Researcher: Which surface of the target does this nanobody cover?

Modeller: A patch of strands and neighbouring loops on a Streptomyces DUF6083 domain-containing protein, with exposed aromatic and basic side chains. All structures and binding effects here are computed predictions, plausible but unmeasured.

Researcher: The target sequence is: MTATLVRAEHGQPLPERAEAVPSPGAGKPMTCRYCLAPGRWHTTVGGAWIPMEPDPFPAYRVPARHRWRIAPDGTALPLGRAVPADTCRVSHFSVCPARPAPLESPELLARWRSHGGRG

The starting nanobody is: EVQLVESGGGLVQAGGSLRLSCAASGFTVSDANMGWYRQAPGKQRVVVASINTDGFTSYPDSVKGRFTISRDNAKNTVYLQMNSLKPEDTAVYYCAKMGMAGGLPDHWGQGTQVTVSS

Modelled complex:
């Protein structure tokens, strides 16, 4: 909570002590059925579901095809290489041990190993 | 081997309903994210319903409130209930199993034609 007041800009009164409102962009909780790692479900623009690692990654350490961003409404969007960004989000399926090791990226490989991958 | 076989398509008058079925084999439907897509002539294949392994569903605004995806794990089958059908719903409908690479479909059925007459 970043503001001292939770009053809406359009004059709607809010409680003096506002309840924490979950960010719409947080997605839904997920536990991977393969490796039991925690994550977040988000939808893509077309409405398909994608599981995300719960924390951001340094973007420059993630191959462009694995870079996502989460819009304020929770939609997962490809980030790619065309938009400079300090961080990105990564699908859990890029680092799940049920998938082959992501040898092209030391950052993804470290996460894959932390989820129980061996190799 | 993963196979998806759609059925239930046909000709229906506007305002009518259809229920599409997708019989799956080679995997358990509750272990995969599943979706229904449609493709009208000359257009891209687009998602109209999706369900993830935790049972959360999502729909684009164009069908929200009219279409419902569900699954029957005992029959290993995914359904699309389509109500209040409109001529613009006319398309080939495809069942899809989502893969683990980027959440994109990795298997498709053959498709079933749905035609909505005015």
């Amino acid at each position: 909570m970043t503001a001292t007041l939770v009053r809406a800009e359009h004059g709607q009164p809010l409680p003096e002590r506002a309840e924490a409102v979950p960010s719409p962009g947080a997605g839904k909780p997920m536990t991977c059925r393969y490796c039991l790692a925690p994550g977040r479900w988000h939808t893509t623009v077309g409405g398909a579901w994608i599981p995300m690692e719960p924390d951001p990654f340094p973007a420059y350490r993630v191959p462009a095809r694995h870079r996502w961003r989460i819009a304020p409404d929770g939609t997962a969007l490809p980030l790619g290489r065309a938009v400079p960004a300090d961080t990105c989000r990564v699908s859990h399926f890029s680092v799940c041990p049920a998938r082959p090791a992501p040898l092209e990226s030391p950052e993804l490989l470290a996460r894959w190993r932390s989820h129980g991958g061996r190799g | 081997e993963v196979q998806l076989v759609e059925s239930g398509g046909g000709l229906v008058q506007a305002g009518g309903s259809l229920r599409l079925s997708c019989a799956a084999s080679g995997f358990t439907v509750s272990d995969a994210n599943m979706g229904w897509y449609r493709q009208a002539p000359g257009k891209q294949r687009v998602v109209v319903a999706s369900i993830n392994t935790d049972g959360f569903t999502s729909y684009p605004d164009s069908v929200k409130g009219r279409f419902t995806i569900s699954r029957d794990n005992a029959k290993n089958t995914v359904y699309l209930q389509m109500n209040s059908l409109k001529p613009e719903d006319t398309a080939v409908y495809y069942c899809a199993k989502m893969g683990m690479a980027g959440g994109l479909p990795d298997h498709w059925g053959q498709g079933t034609q749905v035609t909505v007459s005015s």

Numbering runs sequentially along each chain, with no antibody scheme. Binder Met98, in CDR3, rests against target Ala48. Would Met98Tyr make a stronger or weaker candidate?

Modeller: Far weaker, by prediction, so the start remains our baseline, the best design so far. No reliable binding pose emerges to show why.

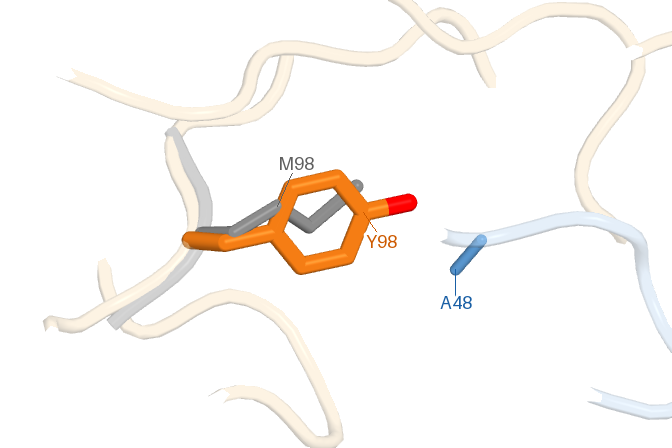
Met98Tyr overlaid on the earlier pose near target Ala48, with the old side chain gray, the new orange and target residues blue. Dashes in these pictures mark polar contacts in a single prediction; the text counts only contacts that most of the models share.

Researcher: Binder Ser58, in CDR2, touches target Trp49. Does Ser58Lys cost us anything?

Modeller: No, it gains predicted binding and becomes the baseline. Lysine meets target Thr43 as well as Trp49, probably because its longer chain spans more of the strand surface.

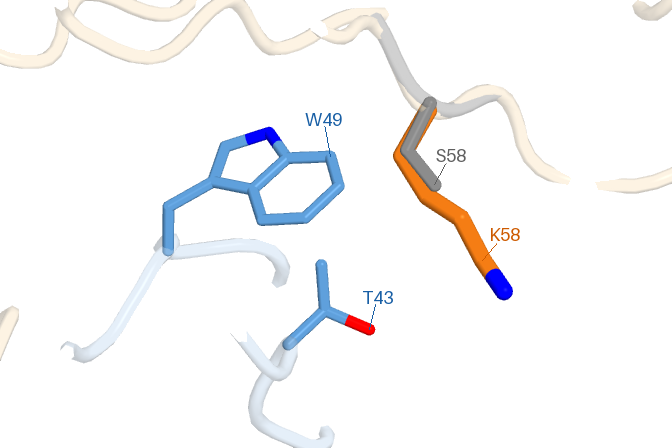
Ser58Lys by target Thr43 and Trp49, with the old binder overlaid on the new pose.

Researcher: Binder Thr53 contacts target Arg33, and Met98 target Ala48. Binder Thr57 grazes target Trp49, and Gly103 grazes Ala48 and Trp49. Would Thr53Gln/Thr57Leu/Met98Leu/Gly103Tyr hurt?

Modeller: Yes, it's predicted to hurt, so the baseline stays. Gln53 adds target Trp41 and a backbone hydrogen bond with Arg33, while Tyr103 reaches target Thr44, Ile50 and Trp68. The pose shifts, and no single substitution can be blamed.

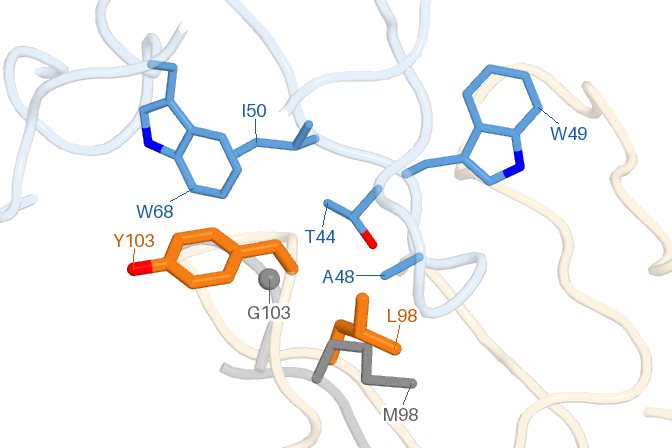
Gly103Tyr and Met98Leu with target Thr44, Ala48, Ile50 and Trp68.

Researcher: Binder Phe56, in CDR2, lies against target Lys28, Pro29, Trp41 and Trp49. Should I worry about Phe56Met?

Modeller: Yes, binding is predicted to worsen, and phenylalanine stays. The variant has no dependable pose; perhaps a flexible, neutral chain gives up the ring's packing without compensation.

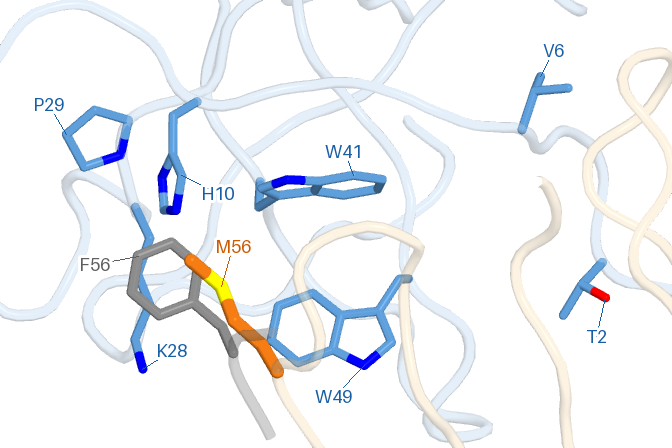
Phe56Met with target Lys28, Pro29, Trp41 and Trp49.

Researcher: With Lys58 in place, binder Met98 still touches target Ala48. Is Met98Tyr stronger or weaker here?

Modeller: Stronger, the predictions suggest, and it joins the baseline. Tyrosine also rests on Ala48, so that contact doesn't explain the gain. Only Lys58 differs from the earlier attempt, and it may steady the complex enough to accommodate the ring.

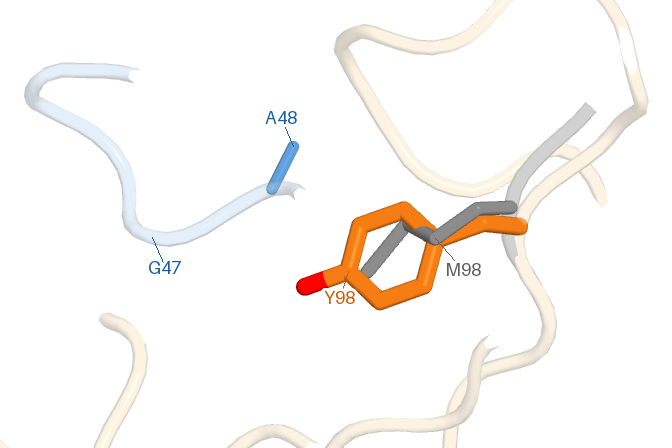
Met98Tyr beside target Gly47 and Ala48.

Researcher: In CDR2, Ser50 hydrogen-bonds to the target's Gly47 backbone and Trp49, while Asn52 sits against target Trp41 and Trp49. Does Ser50Arg/Asn52Phe cost us binding?

Modeller: Yes, much of the predicted binding is lost, and neither is kept. No convincing pose remains, possibly because there is too little room for one or both bulky side chains.

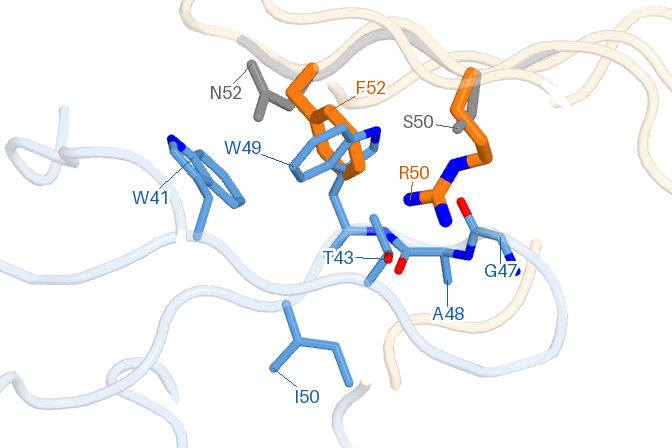
Ser50Arg/Asn52Phe overlaid on the earlier pose near target Trp41, Gly47 and Trp49.

Researcher: Would Phe56Asp hurt, removing the binder's ring from target Lys28, Pro29 and both tryptophans?

Modeller: No, it's expected to help, actually, and is carried forward. Aspartate keeps contact with Lys28 and Trp49 and forms a salt bridge with the lysine. That charge pairing, unavailable to methionine, probably outweighs the lost packing.

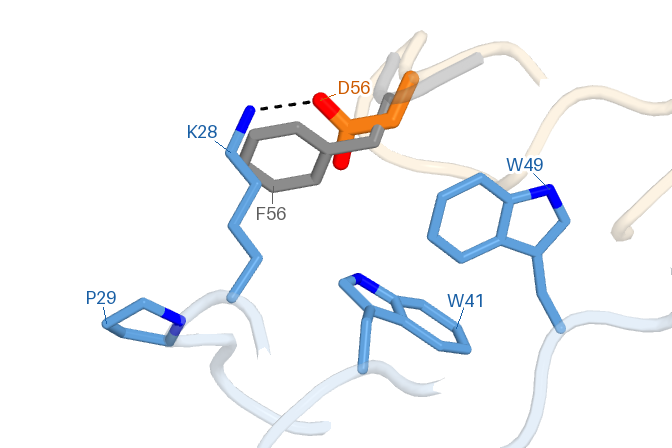
Phe56Asp with target Lys28, Pro29, Trp41 and Trp49.

Researcher: Ser30 in CDR1 brushes target Arg33, and Met100 in CDR3 lies on target Tyr34, Phe93 and Arg99. Might Ser30Tyr/Met100Tyr wreck binding?

Modeller: No, the pair should enhance modelled binding, and it enters the baseline. Tyr30 makes a backbone hydrogen bond with Arg33, although binder Thr53 loses its packing there. Tyr100 keeps Phe93 and Arg99 but loses Tyr34. The new bond may help, but the substitutions' effects can't be separated.

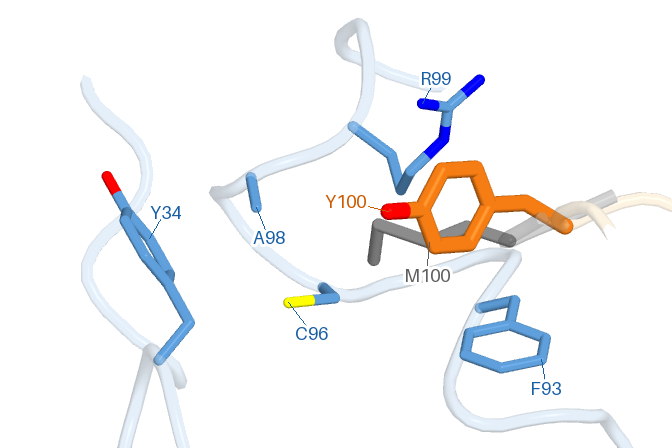
Met100Tyr with target Tyr34, Phe93 and Arg99.

Researcher: Binder Thr53 now skims target Arg33 and Trp41, and Gly103 skims target Thr44, Ala48, Ile50 and Trp68. Binder Tyr98 touches target Ala48, and Tyr100 target Phe93 and Arg99. Would Thr53Ile/Tyr98Phe/Tyr100Met/Gly103Val be stronger or weaker?

Modeller: Stronger, as computed, making it the baseline. Ile53 presses on Arg33 and Trp41, with a backbone hydrogen bond to the arginine. Phe98 adds target Gly47, Met100 regains Tyr34, and Val103 meets Trp68. Elsewhere, binder Ala101 gains Phe93, while binder Asn33 loses Trp41 and Ser50 its bond to Gly47. Broader hydrophobic packing plausibly explains the group's gain.

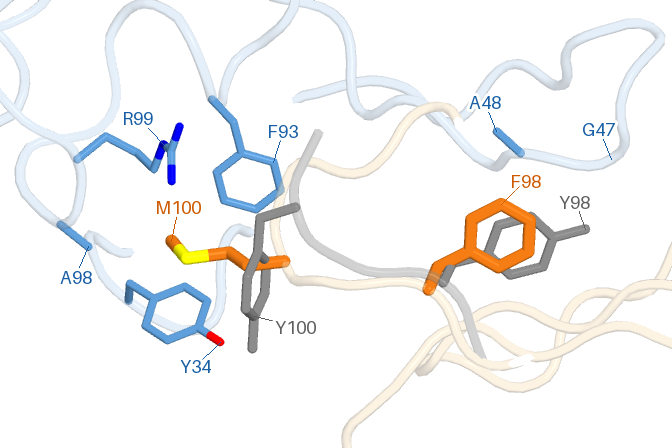
Tyr100Met and Tyr98Phe near target Tyr34, Gly47, Ala48 and Phe93, with the old binder overlaid on the new pose.

Researcher: Binder Ala101 touches target Phe93. Does Ala101Glu cost anything?

Modeller: No cost; predicted binding holds, and the baseline keeps alanine. Glutamate retains Phe93 and adds a salt bridge to target Arg99, perhaps offset by the cost of shedding water.

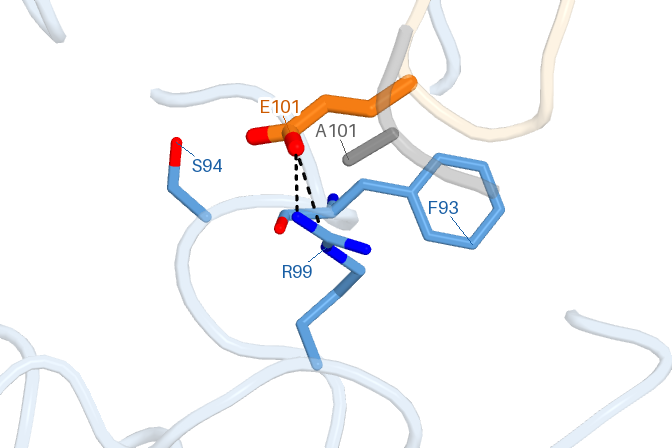
Ala101Glu with target Phe93 and Arg99.

Researcher: Asp54 in CDR2 hydrogen-bonds to target Trp41. Would Asp54Tyr hurt how the binder sticks?

Modeller: Yes, it's predicted to hurt badly, so aspartate stays. Tyrosine instead touches target Met30 and bonds to the Thr31 backbone, which apparently cannot replace the bond to tryptophan.

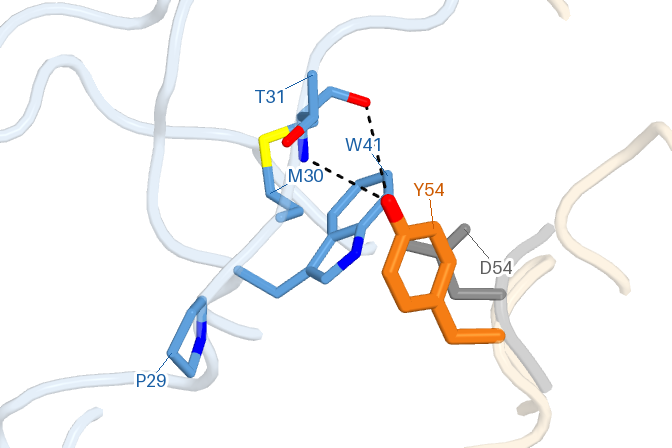
Asp54Tyr with target Met30, Thr31 and Trp41.

Researcher: Binder Asp54 holds target Trp41, and Phe98 covers target Gly47 and Ala48. Should Asp54Pro/Phe98Val worry me?

Modeller: Yes, binding is predicted to worsen sharply, and the pair is dropped. No reliable pose appears. Proline removes a hydrogen-bonding side chain and valine a broad ring; either could matter.

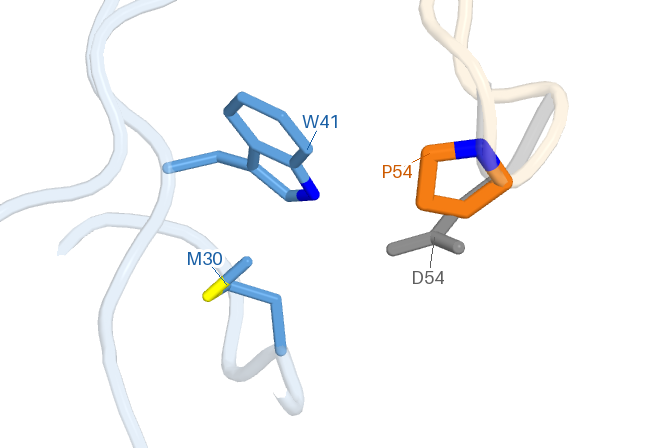
Asp54Pro overlaid on the earlier pose near target Met30 and Trp41.

Researcher: Binder Met100 contacts target Tyr34, Phe93 and Arg99. Is Met100Leu stronger or weaker?

Modeller: Neither; it seems equivalent in the predictions, and methionine stays. Leucine loses Arg99 but keeps both aromatics, suggesting that hydrophobic contact with them suffices.

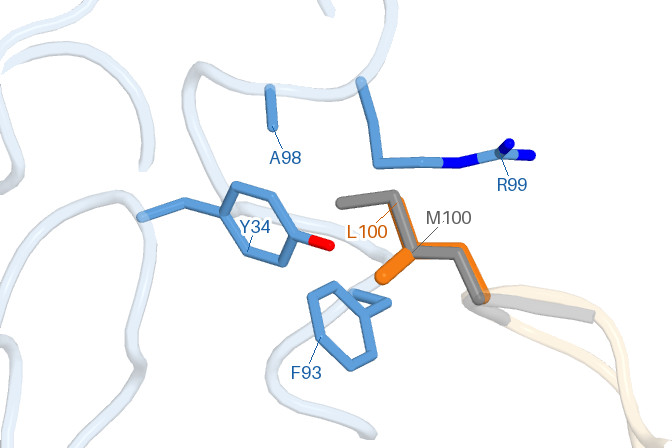
Met100Leu with target Tyr34, Phe93 and Arg99.

Researcher: Binder Asn52 touches target Trp41 and Trp49, and Lys58 target Thr43 and Trp49. Binder Phe98 and Met100 cover the patches around target Ala48 and Phe93. Does Asn52Pro/Lys58Ser/Phe98Trp/Met100Leu cost us?

Modeller: Yes, the predicted loss is large, and the baseline stands. The variant cannot be placed with confidence. Since Met100Leu is tolerated alone, suspicion falls on the other three.

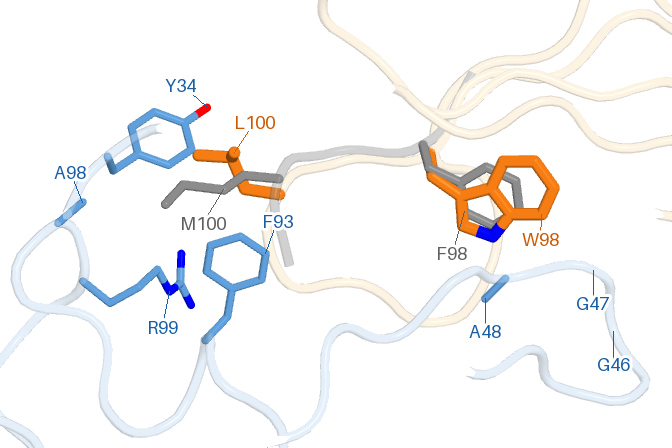
Met100Leu and Phe98Trp overlaid on the earlier pose near target Tyr34, Gly47, Ala48 and Phe93.

Researcher: Would Asn52Tyr alone hurt, where the binder's asparagine meets target Trp41 and Trp49?

Modeller: Yes, it's expected to hurt severely, and isn't kept. No credible pose results. A ring probably crowds the tryptophans, consistent with the trial containing Asn52Phe.

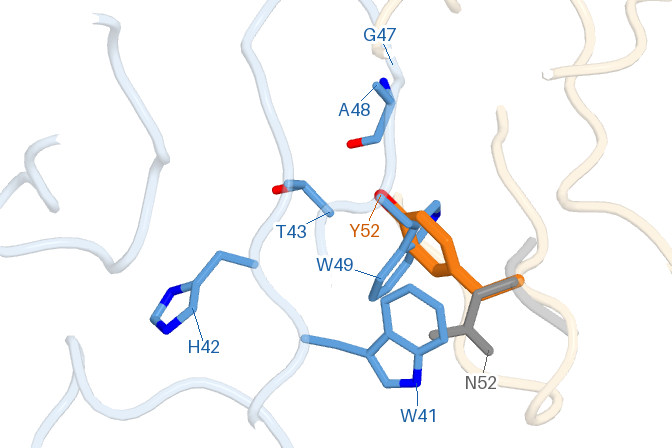
Asn52Tyr overlaid on the earlier pose near target Trp41 and Trp49.

Researcher: Binder Phe98 lies over target Gly47 and Ala48. Should I be concerned about Phe98Leu?

Modeller: Yes, computed binding is far worse, so phenylalanine remains. Leucine keeps only Ala48, and binder Ala101 loses target Phe93. The flat ring may both cover these small residues and position CDR3.

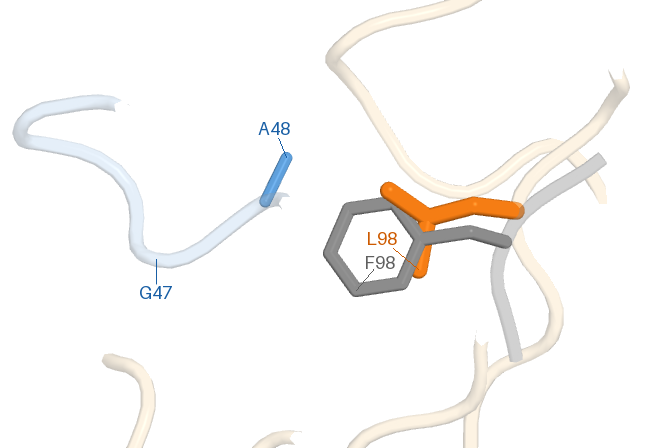
Phe98Leu beside target Gly47 and Ala48.

Researcher: Binder Asp56 pairs with target Lys28 and touches Trp49. Would Asp56Glu be stronger or weaker?

Modeller: Neither; predicted binding is about equal, and aspartate stays. Glutamate preserves the packing and salt bridge, while binder Lys58 gains a hydrogen bond to target Thr43. Charge seems to matter more than length.

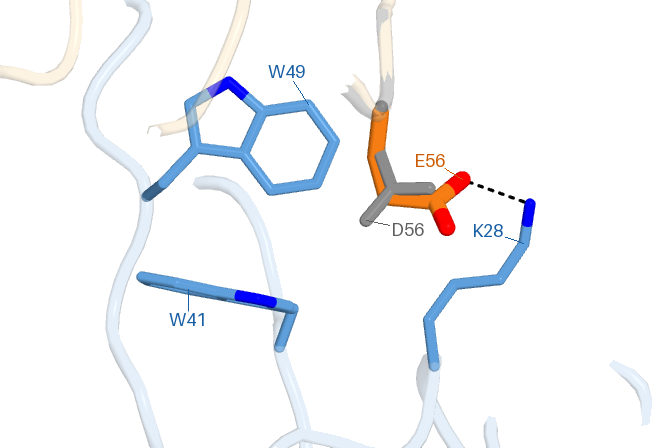
Asp56Glu with target Lys28, Trp41 and Trp49.

Researcher: Which design comes out best overall?

Modeller: The one carrying Ser30Tyr/Thr53Ile/Phe56Asp/Ser58Lys/Met98Phe/Gly103Val, which has a confidently modelled interface and far better predicted binding than the start. Its sequence is: EVQLVESGGGLVQAGGSLRLSCAASGFTVYDANMGWYRQAPGKQRVVVASINIDGDTKYPDSVKGRFTISRDNAKNTVYLQMNSLKPEDTAVYYCAKFGMAGVLPDHWGQGTQVTVSS

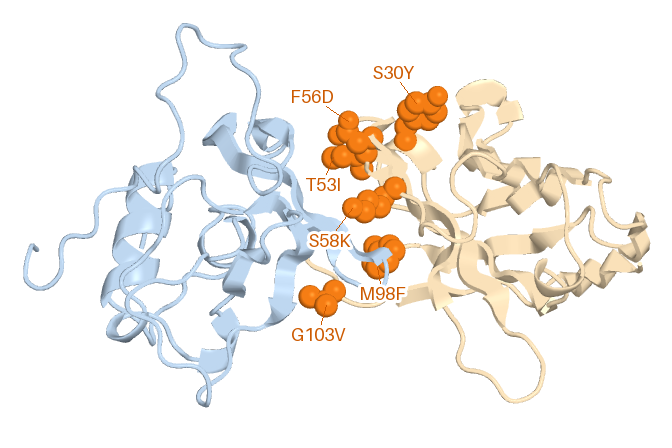
The final complex, with the target pale blue, the binder pale orange and side chains that differ from the start as orange spheres.

Researcher: What does this target want from a binder?

Modeller: The predictions favor a CDR2 fitted around target Trp41 and Trp49: compact Asn52, hydrogen-bonding Asp54, an acid at 56 facing target Lys28, and Lys58 reaching target Thr43. In that setting, they favor phenylalanine or tyrosine at binder position 98 over target Ala48, and methionine or leucine at 100 against target Tyr34 and Phe93. Binder Tyr30 and Ile53 join Asp31 around target Arg33, and Val103 covers target Trp68, though those three substitutions have support only in combinations.

They disfavor rings at binder positions 52 and 54, methionine at 56 and leucine at 98. An extra salt bridge, as at 101, need not improve predicted binding.